A nanobody against a carboxymuconolactone decarboxylase family protein

The starting design was a 115-residue nanobody that set all three of its binding loops, CDR1 to CDR3, against helices and an adjoining loop of a carboxymuconolactone decarboxylase family protein from Pseudomonadota. Every structure and binding outcome here was computed, and none came from measurement.

Target sequence: MSRNRRKSMDANVTADAVAAGREHFMETLGNVPEPIRAMMEYLPEHFAGYLQFREAIYSKPSESGHLDLKTKELIYTLLDILTHNLDGAKNHGRAAFEAGMTSTELAEGCMQVMHVCGVTTWGKTGYKVVDFITELERGRG

Starting nanobody, numbered sequentially along its chain: QLQLVESGGGLVQAGGSMRLSCAASRNIRRKRRGWHRQAPGKQRELVAKIFLTSTYYADSVKGRFTISRDNTKNTVYLQMNSLKVEDTAVYYCAAAKFSYRPPYWGQGTQVTVSS

The site was rich in acidic residues. The binder's Arg29, Lys31, Arg32 and Lys49 formed salt bridges with the target's Asp16, Glu23, Glu55 and Glu63, respectively, while binder Lys97 and Arg101 paired with target Glu27. Among these charges, the binder's Phe51, Leu52, Phe98 and Tyr100 supplied nonpolar contact. Each round made one or two swaps in the baseline, the best binder so far.

In round 1, isoleucine in place of Phe51 and glycine in place of Ser99 scored below the baseline. Phe51, in CDR2, had rested against target Ala20, Leu51 and Glu55. Ser99, in CDR3, had hydrogen-bonded to target Glu55 and made a backbone hydrogen bond with Lys60. The variant could not be placed reliably, so its contacts were unknown and neither swap could be singled out.

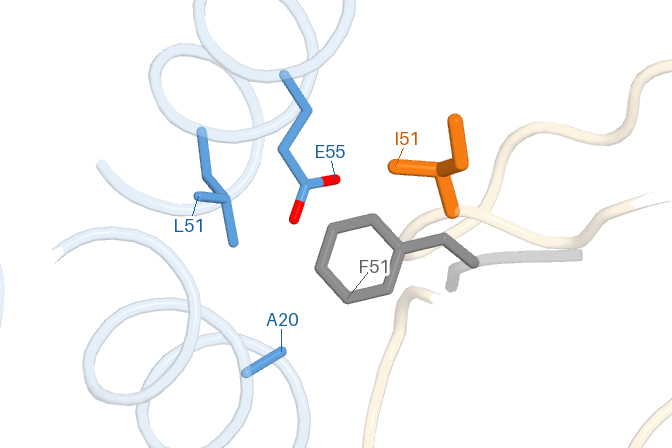
Isoleucine in place of Phe51 beside target Ala20, Leu51 and Glu55, with the old side chain gray, the new one orange and target residues blue. Dashes in these pictures mark polar contacts in a single prediction; the text follows the consensus of the predictions, so the two can differ.

Round 2 tried asparagine in place of Ser99 alone, and predicted affinity decreased. No dependable pose emerged, but an amide may have suited the surroundings of target Glu55 less well than the small hydroxyl.

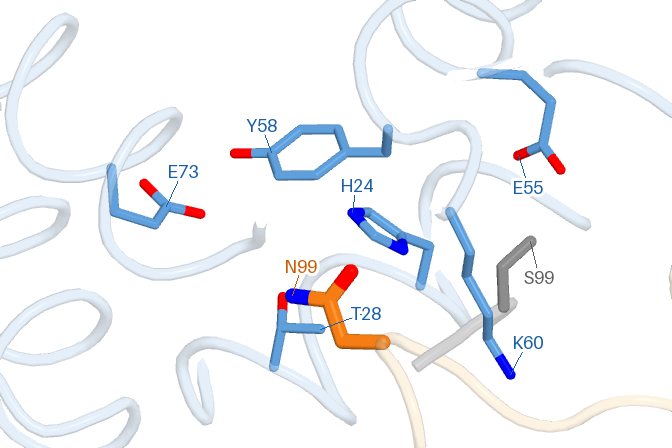
Asparagine in place of Ser99, overlaid on the earlier pose near target Glu55, Tyr58 and Lys60.

Glutamate in place of Arg32 with phenylalanine in place of Tyr100 gave a predicted loss in round 3. The first swap reversed a CDR1 charge that had faced target Glu55, plausibly causing repulsion. The second removed the hydroxyl from a CDR3 ring lying against target Tyr58, Lys60 and Leu69. With the new arrangement uncertain, either could have mattered.

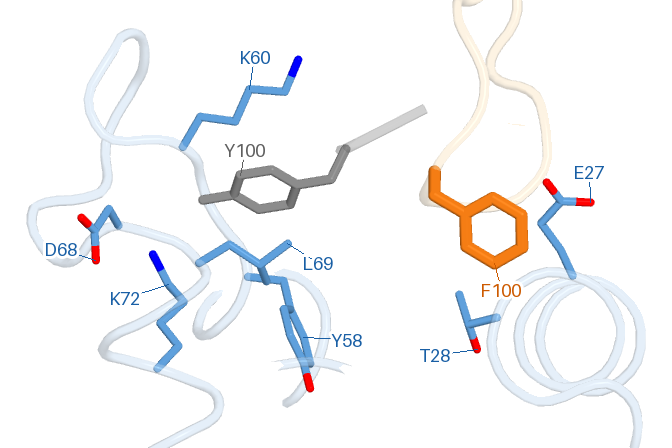
Phenylalanine in place of Tyr100, overlaid on the earlier pose near target Tyr58, Lys60 and Leu69.

Round 4, leucine in place of Thr53 and histidine in place of Lys97, was predicted to weaken binding. Thr53 in CDR2 had touched target Val13 and hydrogen-bonded to Gln52. Leucine lacks a hydroxyl, and a mostly neutral histidine would poorly replace the CDR3 salt bridge to target Glu27, although no reliable structure confirmed either explanation.

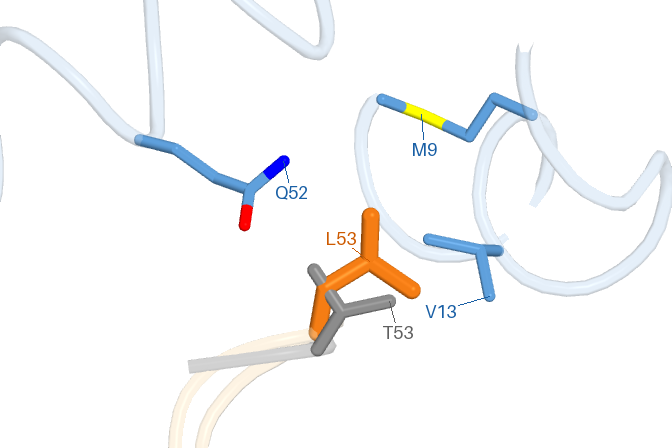
Leucine in place of Thr53, with target Met9, Val13 and Gln52.

Histidine in place of Leu52 scored below the baseline in round 5. This CDR2 leucine had nestled against target Asp16, Ala17 and Gln52. The variant's placement was unresolved, but a flat, polar ring may have fitted there less comfortably.

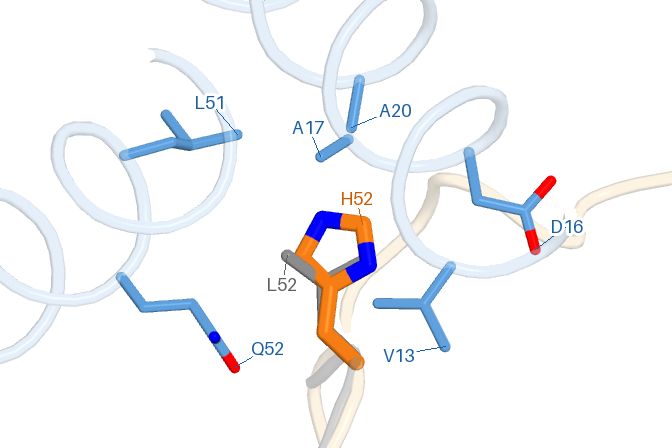
Histidine in place of Leu52, overlaid on the earlier pose near target Asp16, Ala17 and Gln52.

In round 6, proline in place of Phe98 and lysine in place of Tyr100 were expected to reduce affinity. Phe98 had leaned on target His24 and Tyr58, and Tyr100 had shared that tyrosine. Removing both CDR3 rings probably cost packing, though the new contacts could not be established.

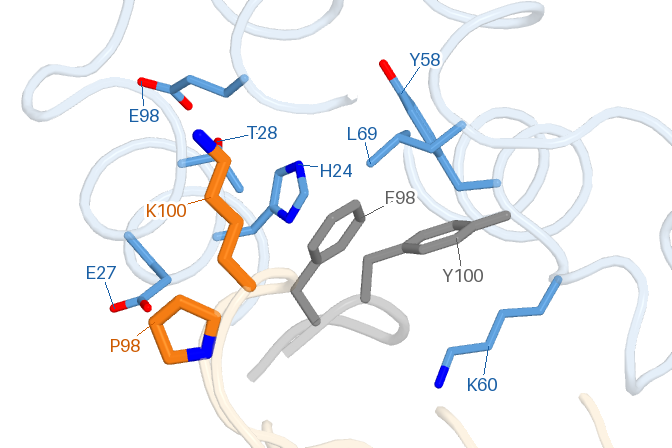
Proline in place of Phe98 and lysine in place of Tyr100, overlaid on the earlier pose near target His24, Tyr58 and Leu69.

Round 7 combined alanine in place of Ser99 with arginine in place of Tyr100, for a predicted loss. Alanine lacked the hydroxyl that had reached target Glu55, and arginine put positive charge where a ring had met target Lys60. Without a trustworthy pose, both remained possible causes.

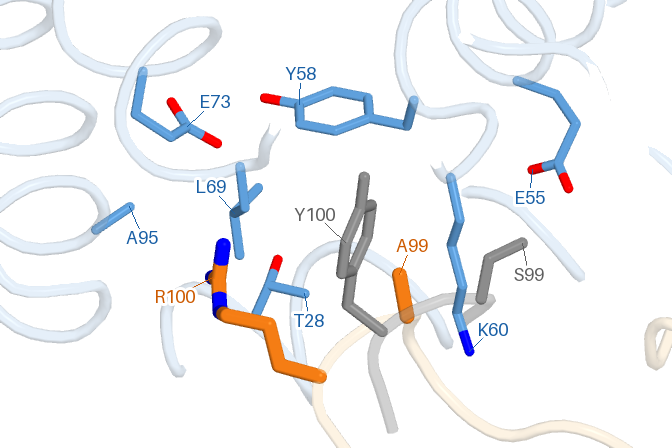
Alanine in place of Ser99 and arginine in place of Tyr100, overlaid on the earlier pose near target Glu55, Tyr58 and Lys60.

With serine in place of Arg32 and leucine in place of Phe51, predicted affinity decreased in round 8. Both original side chains had contacted target Glu55, and both replacements were smaller. The modelled complex was too uncertain to show which change mattered.

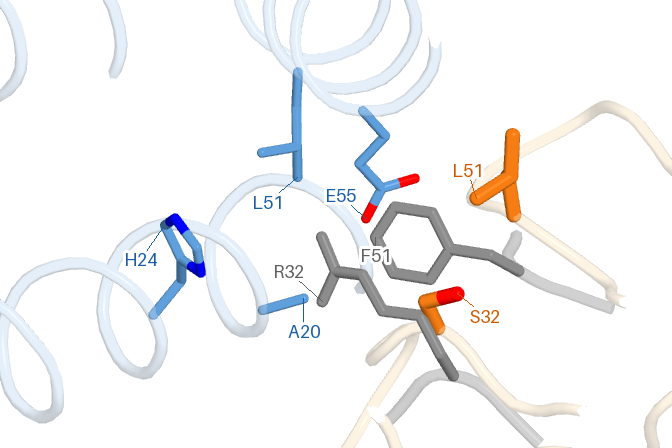
Serine in place of Arg32 and leucine in place of Phe51, with target Ala20, His24, Leu51 and Glu55.

Round 9, tyrosine in place of Phe51 and threonine in place of Ser99, scored below the baseline. These swaps added only a hydroxyl and a methyl group to residues bordering target Glu55, yet the binder found no convincing position. One or both additions may have fitted poorly.

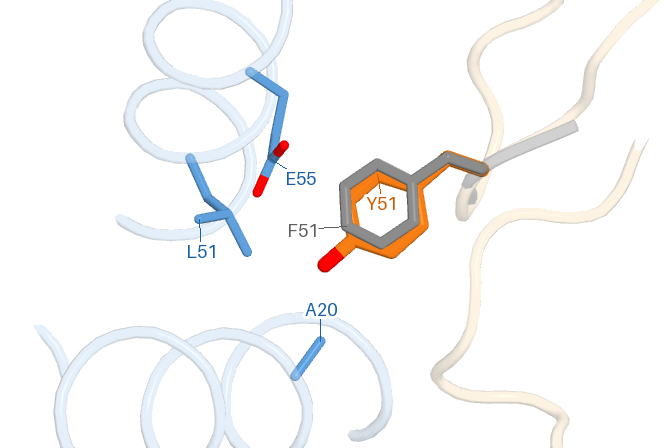
Tyrosine in place of Phe51, with target Ala20, Leu51 and Glu55.

Arginine in place of Phe51 and asparagine in place of Arg101 were predicted to weaken binding in round 10. Together they removed the CDR2 ring and a CDR3 charge that had paired with target Glu27. What contacts replaced them was unclear.

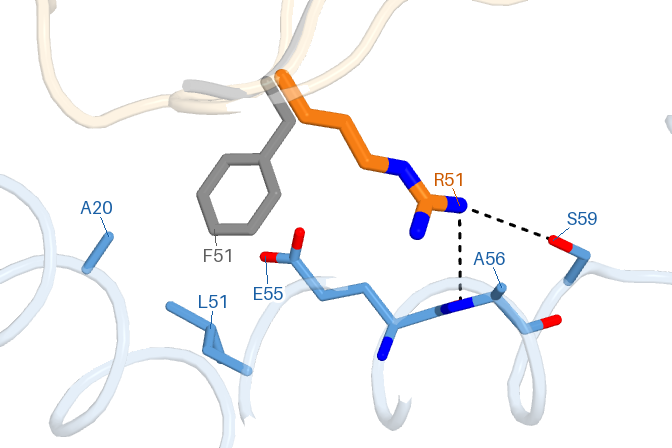
Arginine in place of Phe51, with target Ala20, Leu51, Glu55, Ala56 and Ser59.

Round 11 isolated arginine in place of Phe51 and returned a predicted loss. The pose was again doubtful, but the result suggested that a positive charge near target Glu55 could not make up for the ring's nonpolar contact with target Ala20 and Leu51.

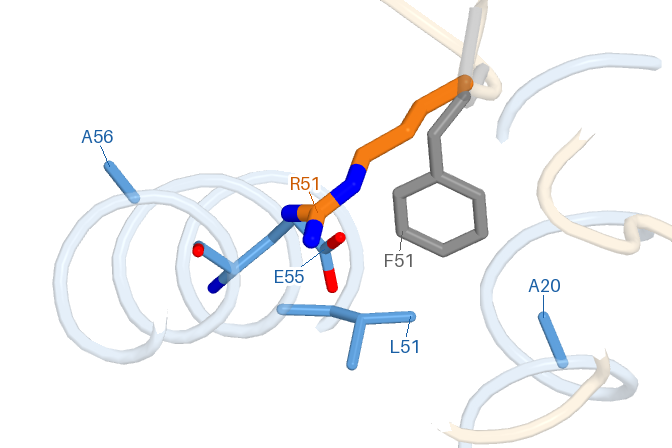
Arginine in place of Phe51, overlaid on the earlier pose near target Ala20, Leu51, Glu55 and Ala56.

Glutamine in place of Phe51, in round 12, was expected to reduce affinity. It too lacked a reliable placement. Every replacement tried here was consistent with a preference for a plain aromatic ring, though only arginine and glutamine were tested alone. The starting design remained the baseline.

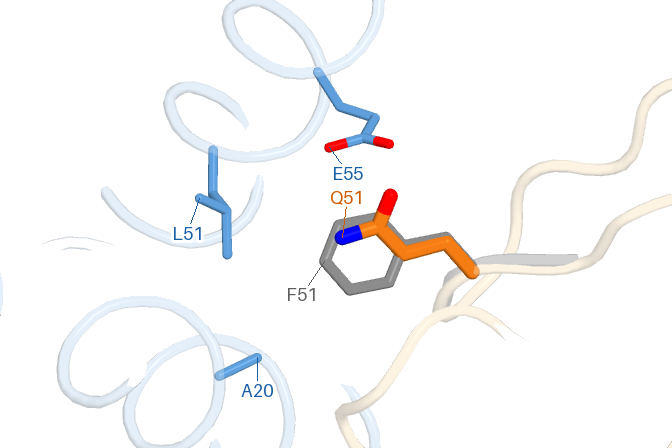
Glutamine in place of Phe51, overlaid on the earlier pose near target Ala20, Leu51 and Glu55.

Round 13 put arginine in place of Ala96, and predicted affinity increased. The CDR3 alanine had made no consistent contact, whereas the longer arginine reached target Glu63 in a salt bridge. It also approached the positive target Lys60, but the attraction apparently outweighed that repulsion. This variant became the baseline.

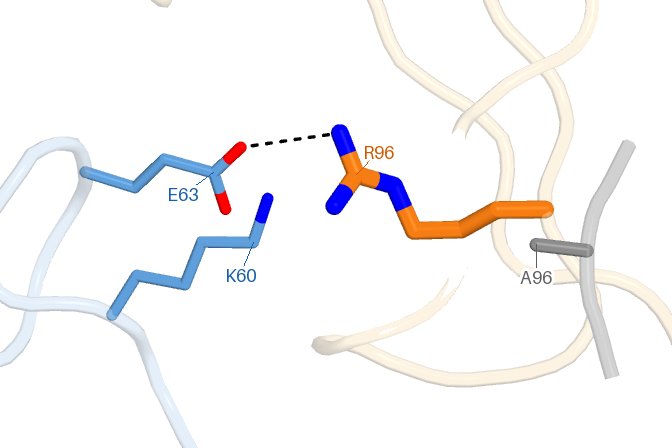
Arginine in place of Ala96, with target Lys60 and Glu63.

In round 14, leucine in place of Phe98 and histidine in place of Tyr100 scored below the new baseline. There, Phe98 had touched target His24 and Thr28, while Tyr100 still lay against target Tyr58, Lys60 and Leu69. Smaller side chains may have covered these surfaces less well, though their positions could not be determined.

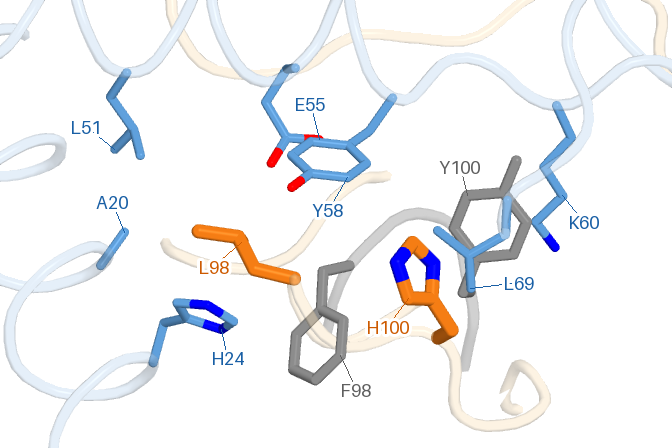
Leucine in place of Phe98 and histidine in place of Tyr100, with target His24, Tyr58, Lys60 and Leu69.

Threonine in place of Arg32 with leucine in place of Ser99 produced a large predicted gain in round 15. Thr32 held target Glu55 by a hydrogen bond instead of a salt bridge, and binder Arg96 picked up a salt bridge to that glutamate. Leu99 gave up serine's hydrogen bonds but settled against target His24, Arg54 and Tyr58, with a backbone hydrogen bond to Glu55. Elsewhere, binder Phe51 exchanged contact with target Ala20 for Gln52, and binder Arg30 gained contact with target Asp16. Added nonpolar packing, with Glu55 still well partnered, could explain the gain, but neither swap was tested alone. Both were carried forward.

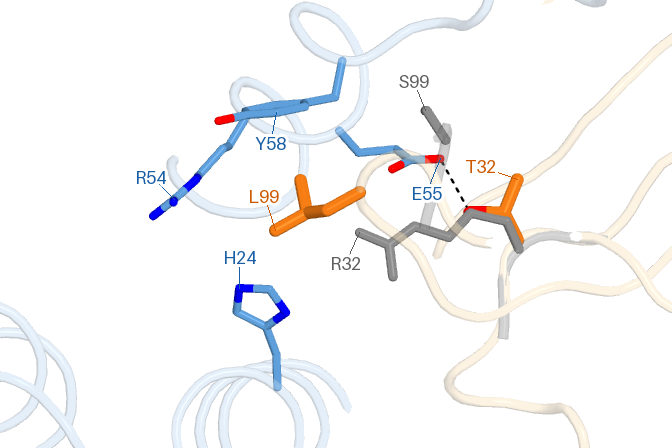
Threonine in place of Arg32 and leucine in place of Ser99, with the old binder overlaid on the new pose near target His24, Arg54, Glu55 and Tyr58.

Round 16, tryptophan in place of Phe98, was predicted to weaken binding. Phenylalanine had by then sat against target Ala20, His24 and Leu51, and tryptophan kept only His24. Binder Leu99 also lost its contact with target Arg54 and its backbone bond to Glu55, while binder Tyr100 lost contact with target Lys72. The larger ring seemed to disturb its neighbours in the loop.

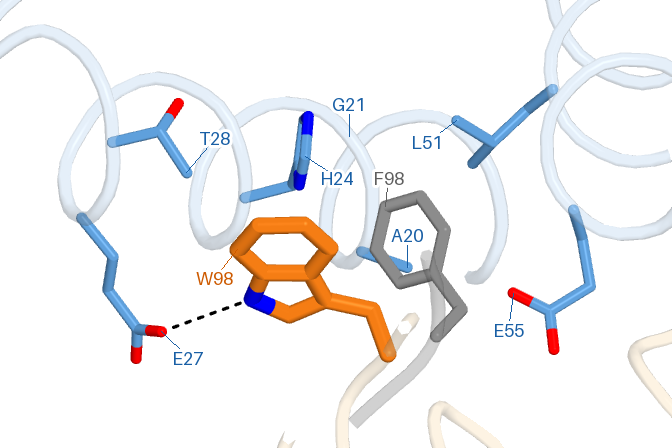
Tryptophan in place of Phe98, with target Ala20, His24 and Leu51.

Aspartate in place of Arg96 brought a large predicted loss in round 17. The arginine had bridged target Glu55 and Glu63 while lying against Lys60. No credible pose was found, but a short acidic side chain would presumably forfeit those salt bridges and repel both glutamates.

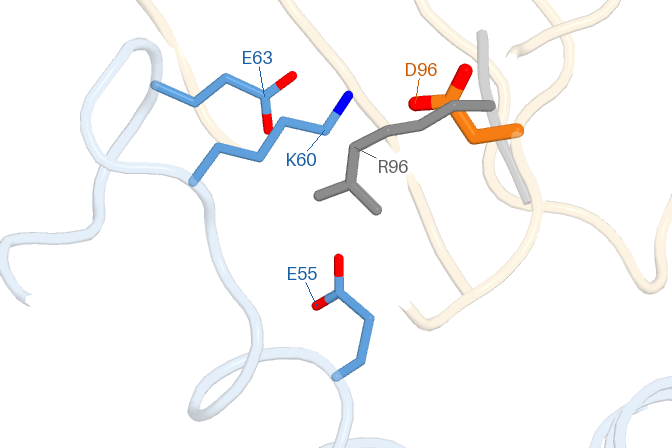
Aspartate in place of Arg96, with target Glu55, Lys60 and Glu63.

The best design was therefore that of round 15, with threonine in place of Arg32, arginine in place of Ala96 and leucine in place of Ser99. It scored far above the start, and its interface was predicted with moderate confidence.

Final sequence: QLQLVESGGGLVQAGGSMRLSCAASRNIRRKTRGWHRQAPGKQRELVAKIFLTSTYYADSVKGRFTISRDNTKNTVYLQMNSLKVEDTAVYYCAARKFLYRPPYWGQGTQVTVSS

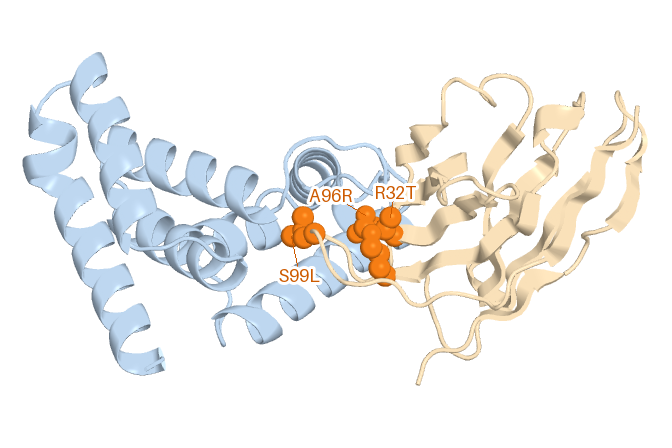
The final complex, with the target pale blue, the binder pale orange and the changed side chains Thr32, Arg96 and Leu99 as orange spheres.

Overall, the predictions favored a binder that met this target's acidic residues with well-placed positive charges and covered the surface between them with closely fitting side chains. In CDR3, that meant arginine at 96 for target Glu55 and Glu63, phenylalanine at 98, leucine at 99 and tyrosine at 100, accompanied by threonine at 32 in CDR1. In CDR2, it meant keeping the nonpolar Phe51 and Leu52, with Thr53 hydrogen-bonding to target Gln52. Binder Arg29, Lys49, Lys97 and Arg101 retained salt bridges, though their individual worth was untested. The predictions argued against an acid at binder position 96, arginine or glutamine at 51, histidine at 52, asparagine at 99 and the bulk of tryptophan at 98. Replacing Tyr100 also looked unfavorable, but that evidence came only from paired swaps.